Side-chain swaps in a minibinder against an Acinetobacter HxlR family regulator

The target was an HxlR family transcriptional regulator from Acinetobacter. Its site combined a largely hydrophobic helical surface with neighboring loops rich in lysine and arginine, and the binder was a 93-residue miniprotein. The structures here were modeled, so every effect on binding is a prediction rather than a measurement.

Target sequence: MKWIEATEQNCPIAQSLAIFGDRWTLLIIRNAFTGMRKFEHFQKSLGVTRHVLAERLSRLVEQGILEKQPYIDRQQRFEYVLTEKGRELLPILMAMVEWGVKWTEADPPNFNQLMG

Starting binder sequence: SSAPRGFVEAMERKAKELSEEIYATGYDYPARNGDEDFDPSFGKASWNAMYALHRFMVARAAYAASGGDPDKEADVDRAKDELLRRIEELKAQ

This is the structural model for those sequences.
Amino acid sequence: MKWIEATEQNCPIAQSLAIFGDRWTLLIIRNAFTGMRKFEHFQKSLGVTRHVLAERLSRLVEQGILEKQPYIDRQQRFEYVLTEKGRELLPILMAMVEWGVKWTEADPPNFNQLMG
Amino acid sequence: SSAPRGFVEAMERKAKELSEEIYATGYDYPARNGDEDFDPSFGKASWNAMYALHRFMVARAAYAASGGDPDKEADVDRAKDELLRRIEELKAQ
Repeated sequence: MKWIEATEQNCPIAQSLAIFGDRWTLLIIRNAFTGMRKFEHFQKSLGVTRHVLAERLSRLVEQGILEKQPYIDRQQRFEYVLTEKGRELLPILMAMVEWGVKWTEADPPNFNQLMG
Repeated sequence: SSAPRGFVEAMERKAKELSEEIYATGYDYPARNGDEDFDPSFGKASWNAMYALHRFMVARAAYAASGGDPDKEADVDRAKDELLRRIEELKAQ
């Protein structure tokens, strides 16, 4: 969104949206708060392509919201865990949940649906 | 007496302790389950504990802002008890 970038360069809301203002990123963070840590689990839950998911997870790691950790019993596998910076998104996520329950057709998140 | 300040400090320490316990429990989960599919029961328990933590932190902040309102103190105690219950459910997964 070129117009918004030109006019909102120093706005904290706009800066936050540059990180998680797309369709998938806050849903990835939601799933991370449920303890989900493996690429394949995120992919199955969200139903996005591997390419899109890889790009979003890479950005969250670059932004310091997730940390990529080697999986001890799998040398080529990594886990994605919330950092202290990422954990500070909890109040934002919870405010969205409360607003969504009140004002939309959404029910509180049913975790079984997240798992497929 | 310094009861309100002492309570605020005690609840701040408790919030940090319980937050760390939730994350530590989630960190151990992959070691217990290997490469199996993500367990919905663990995910639900983890989410419930996170939500209870959020409610406890909100209640604590409201009590501190009120200067020690007894009704808000009761809200903190109830939120703490709920958070403890959710942590036990998470650890039982």

At the start, the binder's first helix lay against target Arg37 and Arg87. The following loop set binder Phe38 against target Gly35, Met36 and His41, and the second helix presented Trp47, Met50, Tyr51 and His54 to the surface around target Phe33 and Met94. Each round began from the best design so far, and swaps were carried forward only when they improved on it.

Round 1 tried D35N in the binder's loop, where Asp35 formed salt bridges with target Lys38 and Arg74. The variant ranked about the same as the start. Asn35 rested against target Tyr71 instead, which suggests that those salt bridges added little net benefit, as is common for charge pairs near solvent.

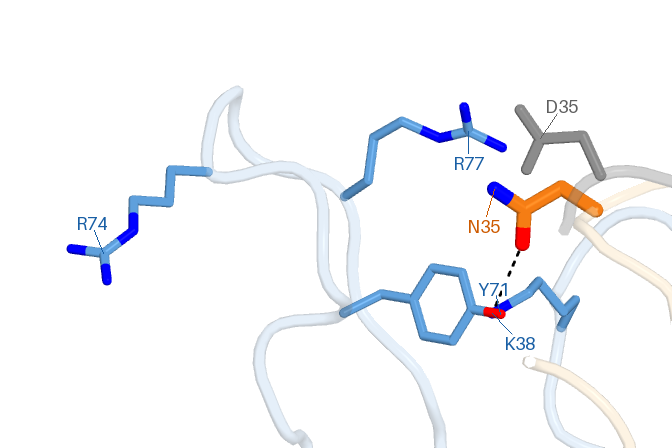
D35N near target Lys38, Tyr71, Arg74 and Arg77, with the old side chain in gray, the new one in orange and target residues in blue. Only one of the repeated predictions is pictured each time, with dashes for its possible hydrogen bonds; a bond that most other predictions lack is treated as absent in the text.

Round 2 made H54Y in the second helix, where His54 touched target Leu90, Pro91 and Met94. This design was predicted to bind better, and the swap was kept. Tyr54 stayed against Pro91 and Met94 and reached target Glu98 with a hydrogen bond, while binder Leu53 took up contact with Leu90. The longer side chain probably suited a hydrophobic patch with a polar partner at its edge.

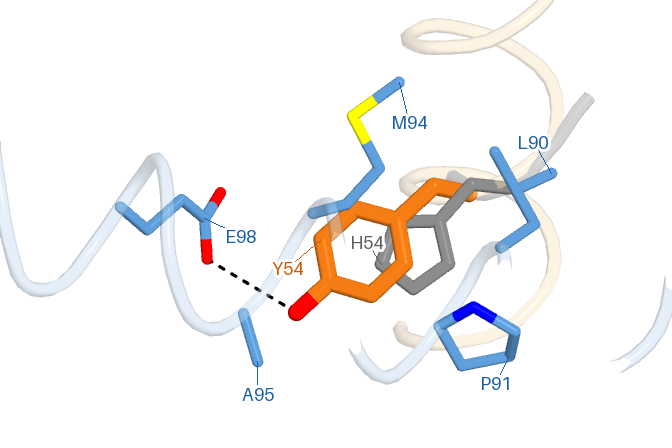
H54Y beside target Leu90, Pro91, Met94 and Glu98.

In round 3, Y54A removed the tyrosine that lay across target Pro91, Met94 and Glu98. It scored far below the best design so far, so Tyr54 stayed. The model gave no reliable placement for the binder, leaving no new contacts to interpret. A methyl group was presumably too small to cover the surface that either ring had covered.

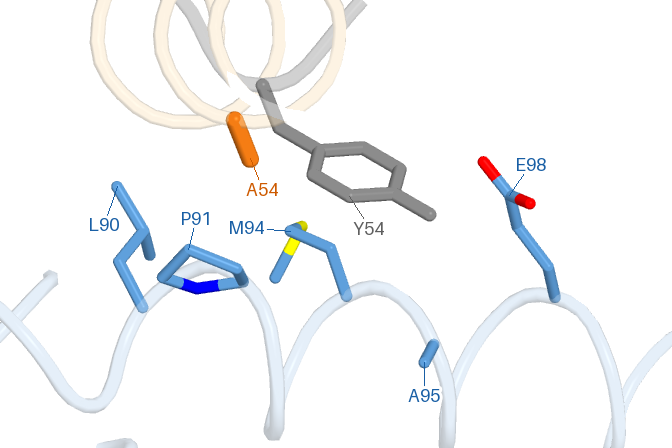
Y54A with target Pro91, Met94, Ala95 and Glu98.

Round 4 combined F38Y/G43A. Binder Phe38 nestled among target Thr34, Gly35, Met36 and His41, with a backbone hydrogen bond to His41, while binder Gly43 only grazed target Thr34 and Phe111. The calculation strongly disfavored the pair. Tyr38 touched just Met36 and Met115 of the target, Ala43 met Phe111, and binder Glu36, Asp37 and Ser46 lost polar contacts. Either the added hydroxyl or the added methyl may have displaced the loop, but their effects could not be separated.

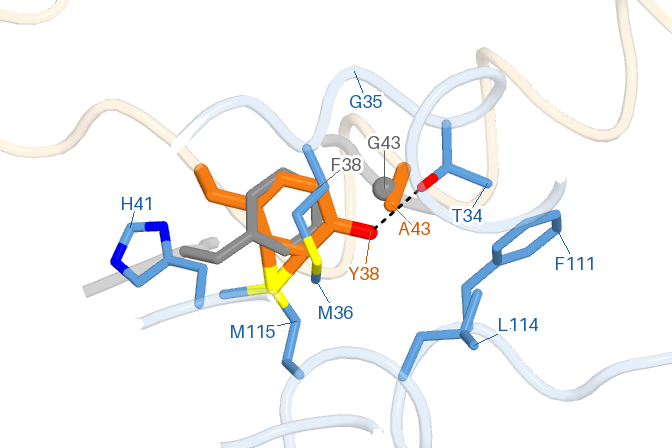
F38Y/G43A among target Thr34, Gly35, Met36, His41, Phe111 and Met115.

Round 5 tested Y51V, replacing a second-helix tyrosine that leaned on target Met94 and hydrogen-bonded to target Glu98. The result ranked worse. Val51 still touched Met94, but binder Trp47 lost contact with target Val97, and binder Arg55 lost its salt bridge to Glu98. Valine branches at its beta carbon and is a relatively poor helix former, so it may have unsettled its neighbors.

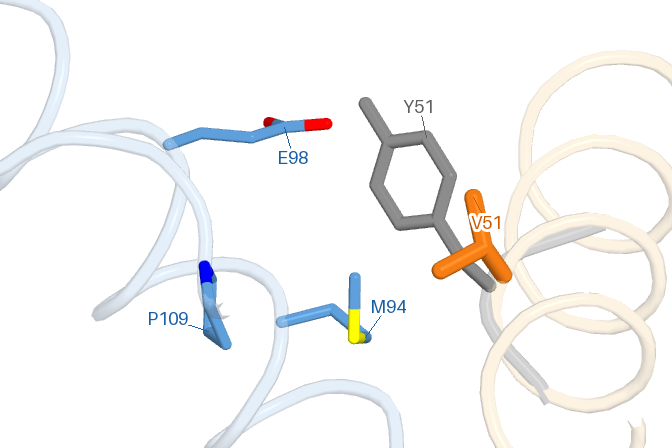
Y51V near target Met94, Glu98 and Pro109.

In round 6 the swap was P30V, at a first-helix proline that sat against target Arg37 and Glu79. The variant was expected to be a much weaker binder. Val30 made only glancing contact with target Gly35 and Arg37, and binder Lys44 came away from target Phe111. Valine's shape may have fitted the local backbone badly, though the contacts alone did not explain so large a drop.

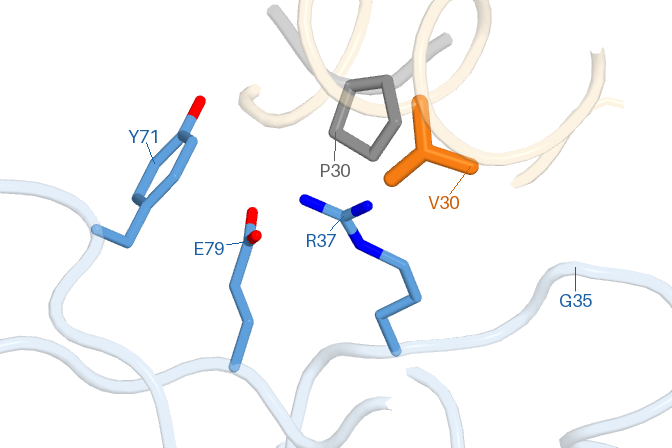
P30V alongside target Gly35, Arg37, Tyr71 and Glu79.

Round 7 introduced Y27D in the first helix. Tyr27 had lain against target Arg37 and Val81 and hydrogen-bonded to target Gln69. The swap scored above the best design so far and was carried forward with Tyr54. Asp27 formed a salt bridge with Arg37, while binder Pro30 lost its contact with that arginine. Pairing with the positive charge was apparently worth more than the contacts given up.

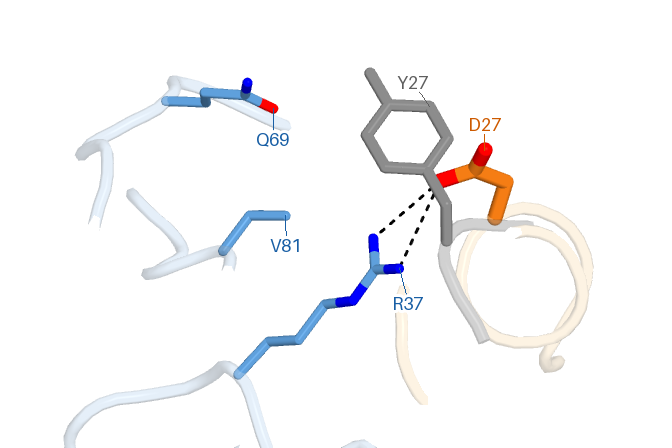
Y27D with target Arg37, Gln69 and Val81.

Round 8 paired G26I/P30H in the same helix. By then binder Gly26 merely brushed target Arg37, and Pro30 had no consistent partner. The calculation favored this variant, and both swaps were kept. Ile26 settled onto target Gly35, as did binder Phe42, while His30 hydrogen-bonded to the Gly35 backbone and rested on Arg37. A glycine leaves its backbone accessible, so covering it plausibly helped, although neither swap was tested alone.

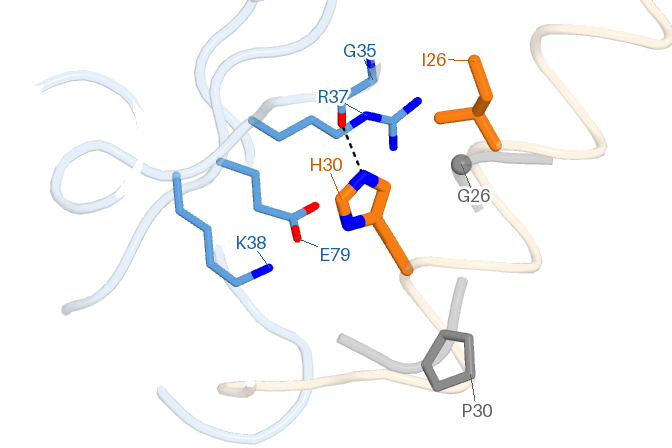
G26I/P30H near target Gly35, Arg37, Lys38 and Glu79, with the old binder laid onto the new pose.

Round 9 made F38S/W47T. Binder Phe38 contacted target Thr34, Gly35, Met36, His41 and Phe111, and binder Trp47 contacted target Arg30, Thr34, Leu93, Met94, Val97 and Leu114. This design ranked far worse, and no dependable model of the complex emerged. Small polar side chains probably could not fill the space left by the rings, but the share due to each swap remained unknown.

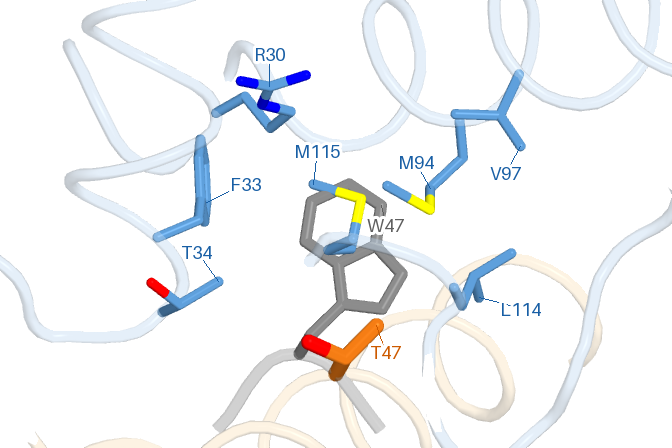
W47T among target Arg30, Phe33, Thr34, Met94, Val97 and Leu114.

Round 10 used Y51E to replace the tyrosine on target Met94 and Glu98. The ranking was essentially unchanged, so Tyr51 remained. Glu51 touched Met94 without bonding to Glu98. Binder Trp47 traded target Leu114 for Phe33, and binder Met57 lost target Pro91. The tyrosine's hydrogen bond therefore looked dispensable, and glutamate may have fared better than valine because it sits more comfortably in a helix.

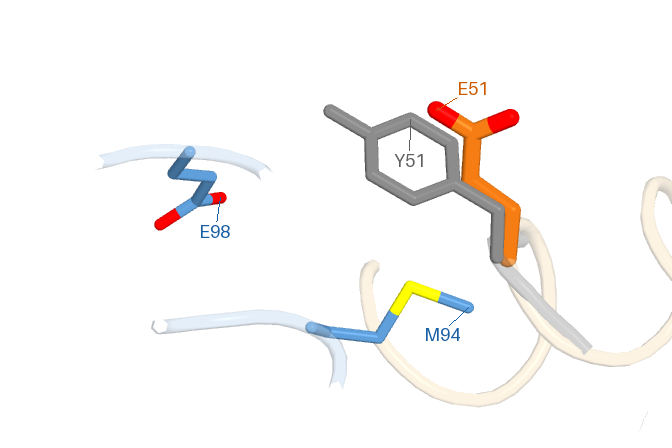
Y51E beside target Met94 and Glu98.

In round 11 the swaps were Y23D/S46Y. Binder Tyr23 lay against target Arg87, and binder Ser46 touched target Thr34 and hydrogen-bonded to its backbone. The pair was predicted to bind worse. Asp23 made a salt bridge with Arg87, and Tyr46 spread over target Phe33, Thr34 and Gly35, but the backbone hydrogen bond disappeared and binder Phe42 left Gly35. Crowding at position 46 could have been responsible, as could losing the ring at position 23.

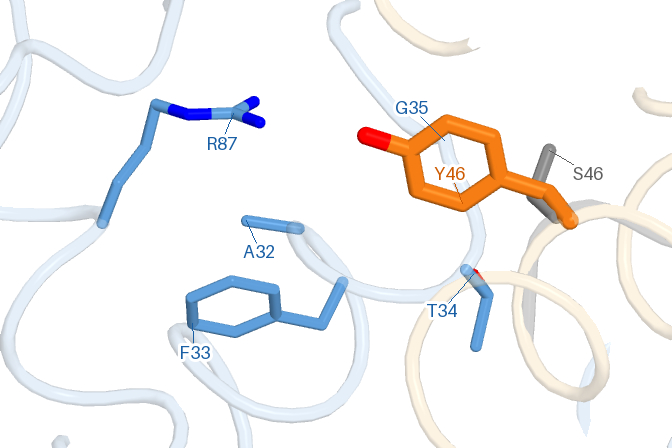
S46Y near target Phe33, Thr34, Gly35 and Arg87.

Round 12 tried D37A, at a loop aspartate that by then made only marginal contact with target His41 and Lys44. It scored about level with the best design so far and was not kept. Ala37 skimmed His41, and binder Gly34 lost its backbone hydrogen bond to target Lys38. The aspartate seemed to contribute little in this design.

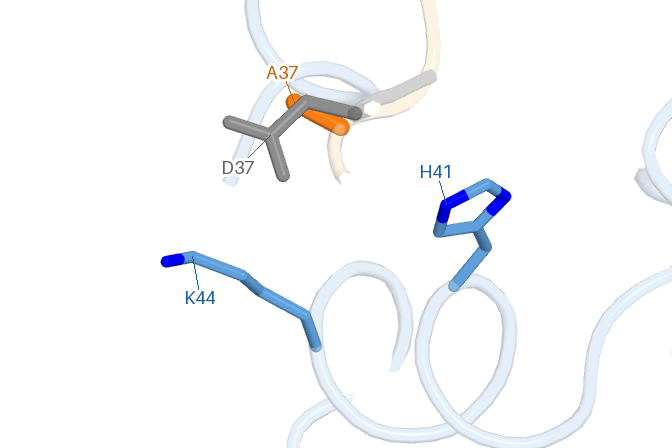
D37A next to target His41 and Lys44.

Round 13 combined H30F/Y51I. Binder His30 had bonded to the backbone of target Gly35 and touched Arg37, while binder Tyr51 had engaged target Met94 and Glu98. The calculation disfavored the combination. Phe30 lay on Gly35 and Arg37 without a hydrogen bond, and Ile51 kept only Met94. Binder Phe38 lost its contact with target Thr34 and its bond to His41, and binder Trp47 gained target Phe33 but lost Val97. That Val97 loss echoed Y51V and hinted again at a cost of beta branching, though Phe30 may also have contributed.

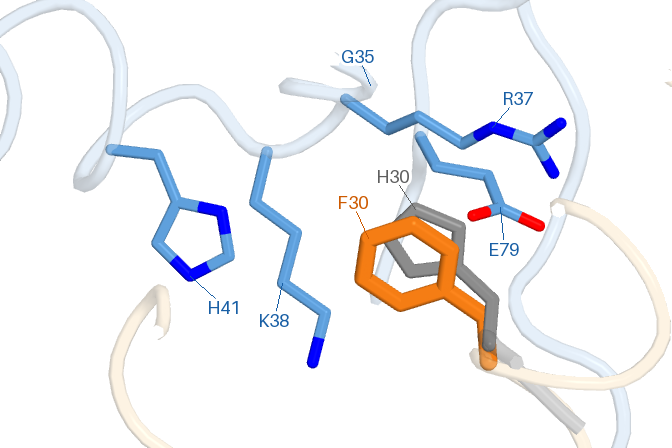
H30F with target Gly35, Arg37, Lys38 and His41.

Round 14 made K44V in the second helix, where Lys44 leaned on target Phe111. Predicted binding hardly moved, and the lysine stayed. Val44 touched the same ring, suggesting that some hydrocarbon surface was enough and the charge was unimportant.

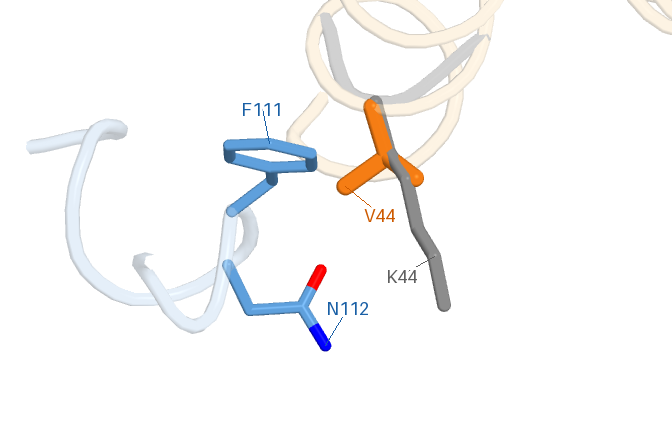
K44V beside target Phe111 and Asn112.

In round 15, Y51F removed the hydroxyl that linked binder Tyr51 to target Glu98, from the ring that lay on target Met94. The variant ranked on a par with the best design so far, which was retained. Phe51 held on to Met94 alone. As with Y51E, the hydrogen bond from this position appeared to matter little.

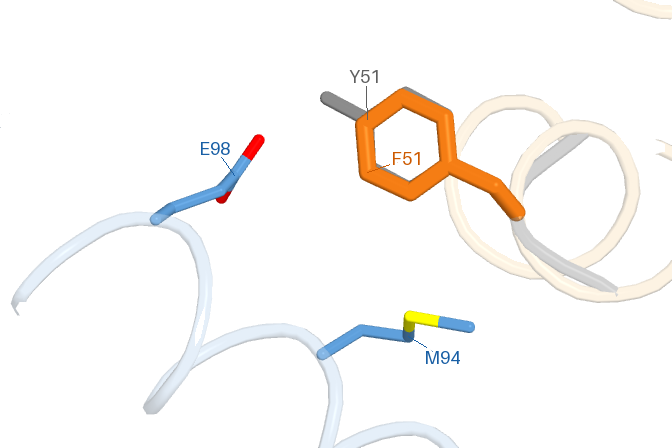
Y51F with target Met94 and Glu98.

Round 16 tested D27T/H30D. Binder Asp27 had formed a salt bridge with target Arg37, and His30 had touched that arginine while bonding to the backbone of target Gly35. The calculation showed no real preference, so neither swap was kept. Thr27 hydrogen-bonded to Arg37, and Asp30 paired with target Lys38 but sat near the like charge of target Glu79. Binder Phe38 also lost its backbone bond to target His41. Gains and losses may have roughly canceled.

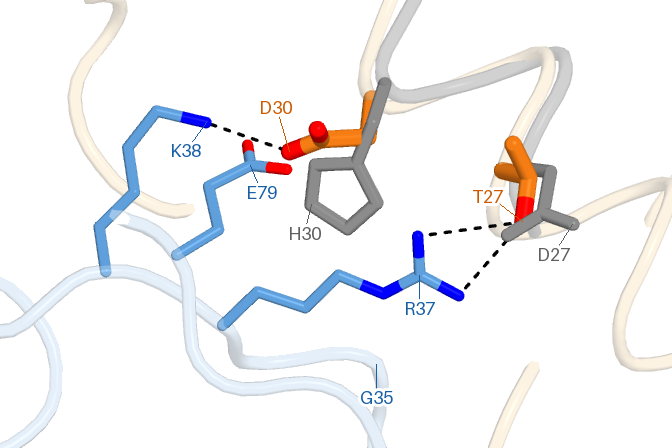
D27T/H30D near target Gly35, Arg37, Lys38 and Glu79.

Round 17 tried H30N, again replacing the histidine on target Gly35 and Arg37. It scored about the same, and His30 remained. Asn30 reproduced both the backbone hydrogen bond and the arginine contact, although binder Phe42, Trp47 and Met57 gave up some packing. An amide could apparently stand in for the histidine ring.

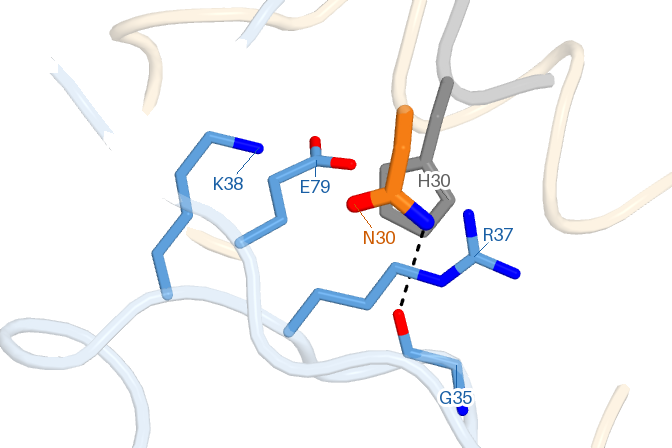
H30N alongside target Gly35, Arg37, Lys38 and Glu79.

The best design overall came from round 8 and carried G26I/Y27D/P30H/H54Y. It ranked far better than the start, and its interface was modeled with confidence.

Final binder sequence: SSAPRGFVEAMERKAKELSEEIYATIDDYHARNGDEDFDPSFGKASWNAMYALYRFMVARAAYAASGGDPDKEADVDRAKDELLRRIEELKAQ

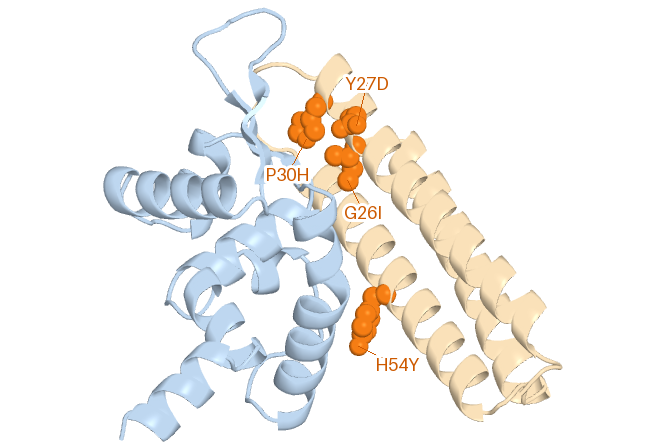
The whole final complex, with the target in pale blue, the binder in pale orange and side chains that differ from the start as orange spheres.

Taken together, the predictions favored a binder with large aromatic side chains on the target's hydrophobic surfaces. The clearest case was binder Tyr54, covering target Pro91 and Met94 and reaching Glu98. Binder Phe38, near target Met36 and His41, and binder Trp47, between target Thr34 and Met94, also appeared central, though each was changed only alongside another swap. In the first helix, the calculation favored aspartate at position 27 against target Arg37, and isoleucine at 26 together with histidine or asparagine at 30 over target Gly35.

Binder positions 35, 37 and 44 each tolerated losing their charge, and position 51 accepted tyrosine, phenylalanine or glutamate against target Met94. The predictions argued against cutting position 54 down to alanine and against valine at 30 or 51. On the less certain evidence of paired swaps, they also favored avoiding isoleucine at 51, retaining Tyr23 and the small, hydrogen-bonding Ser46, and leaving Phe38, Gly43 and Trp47 as they were.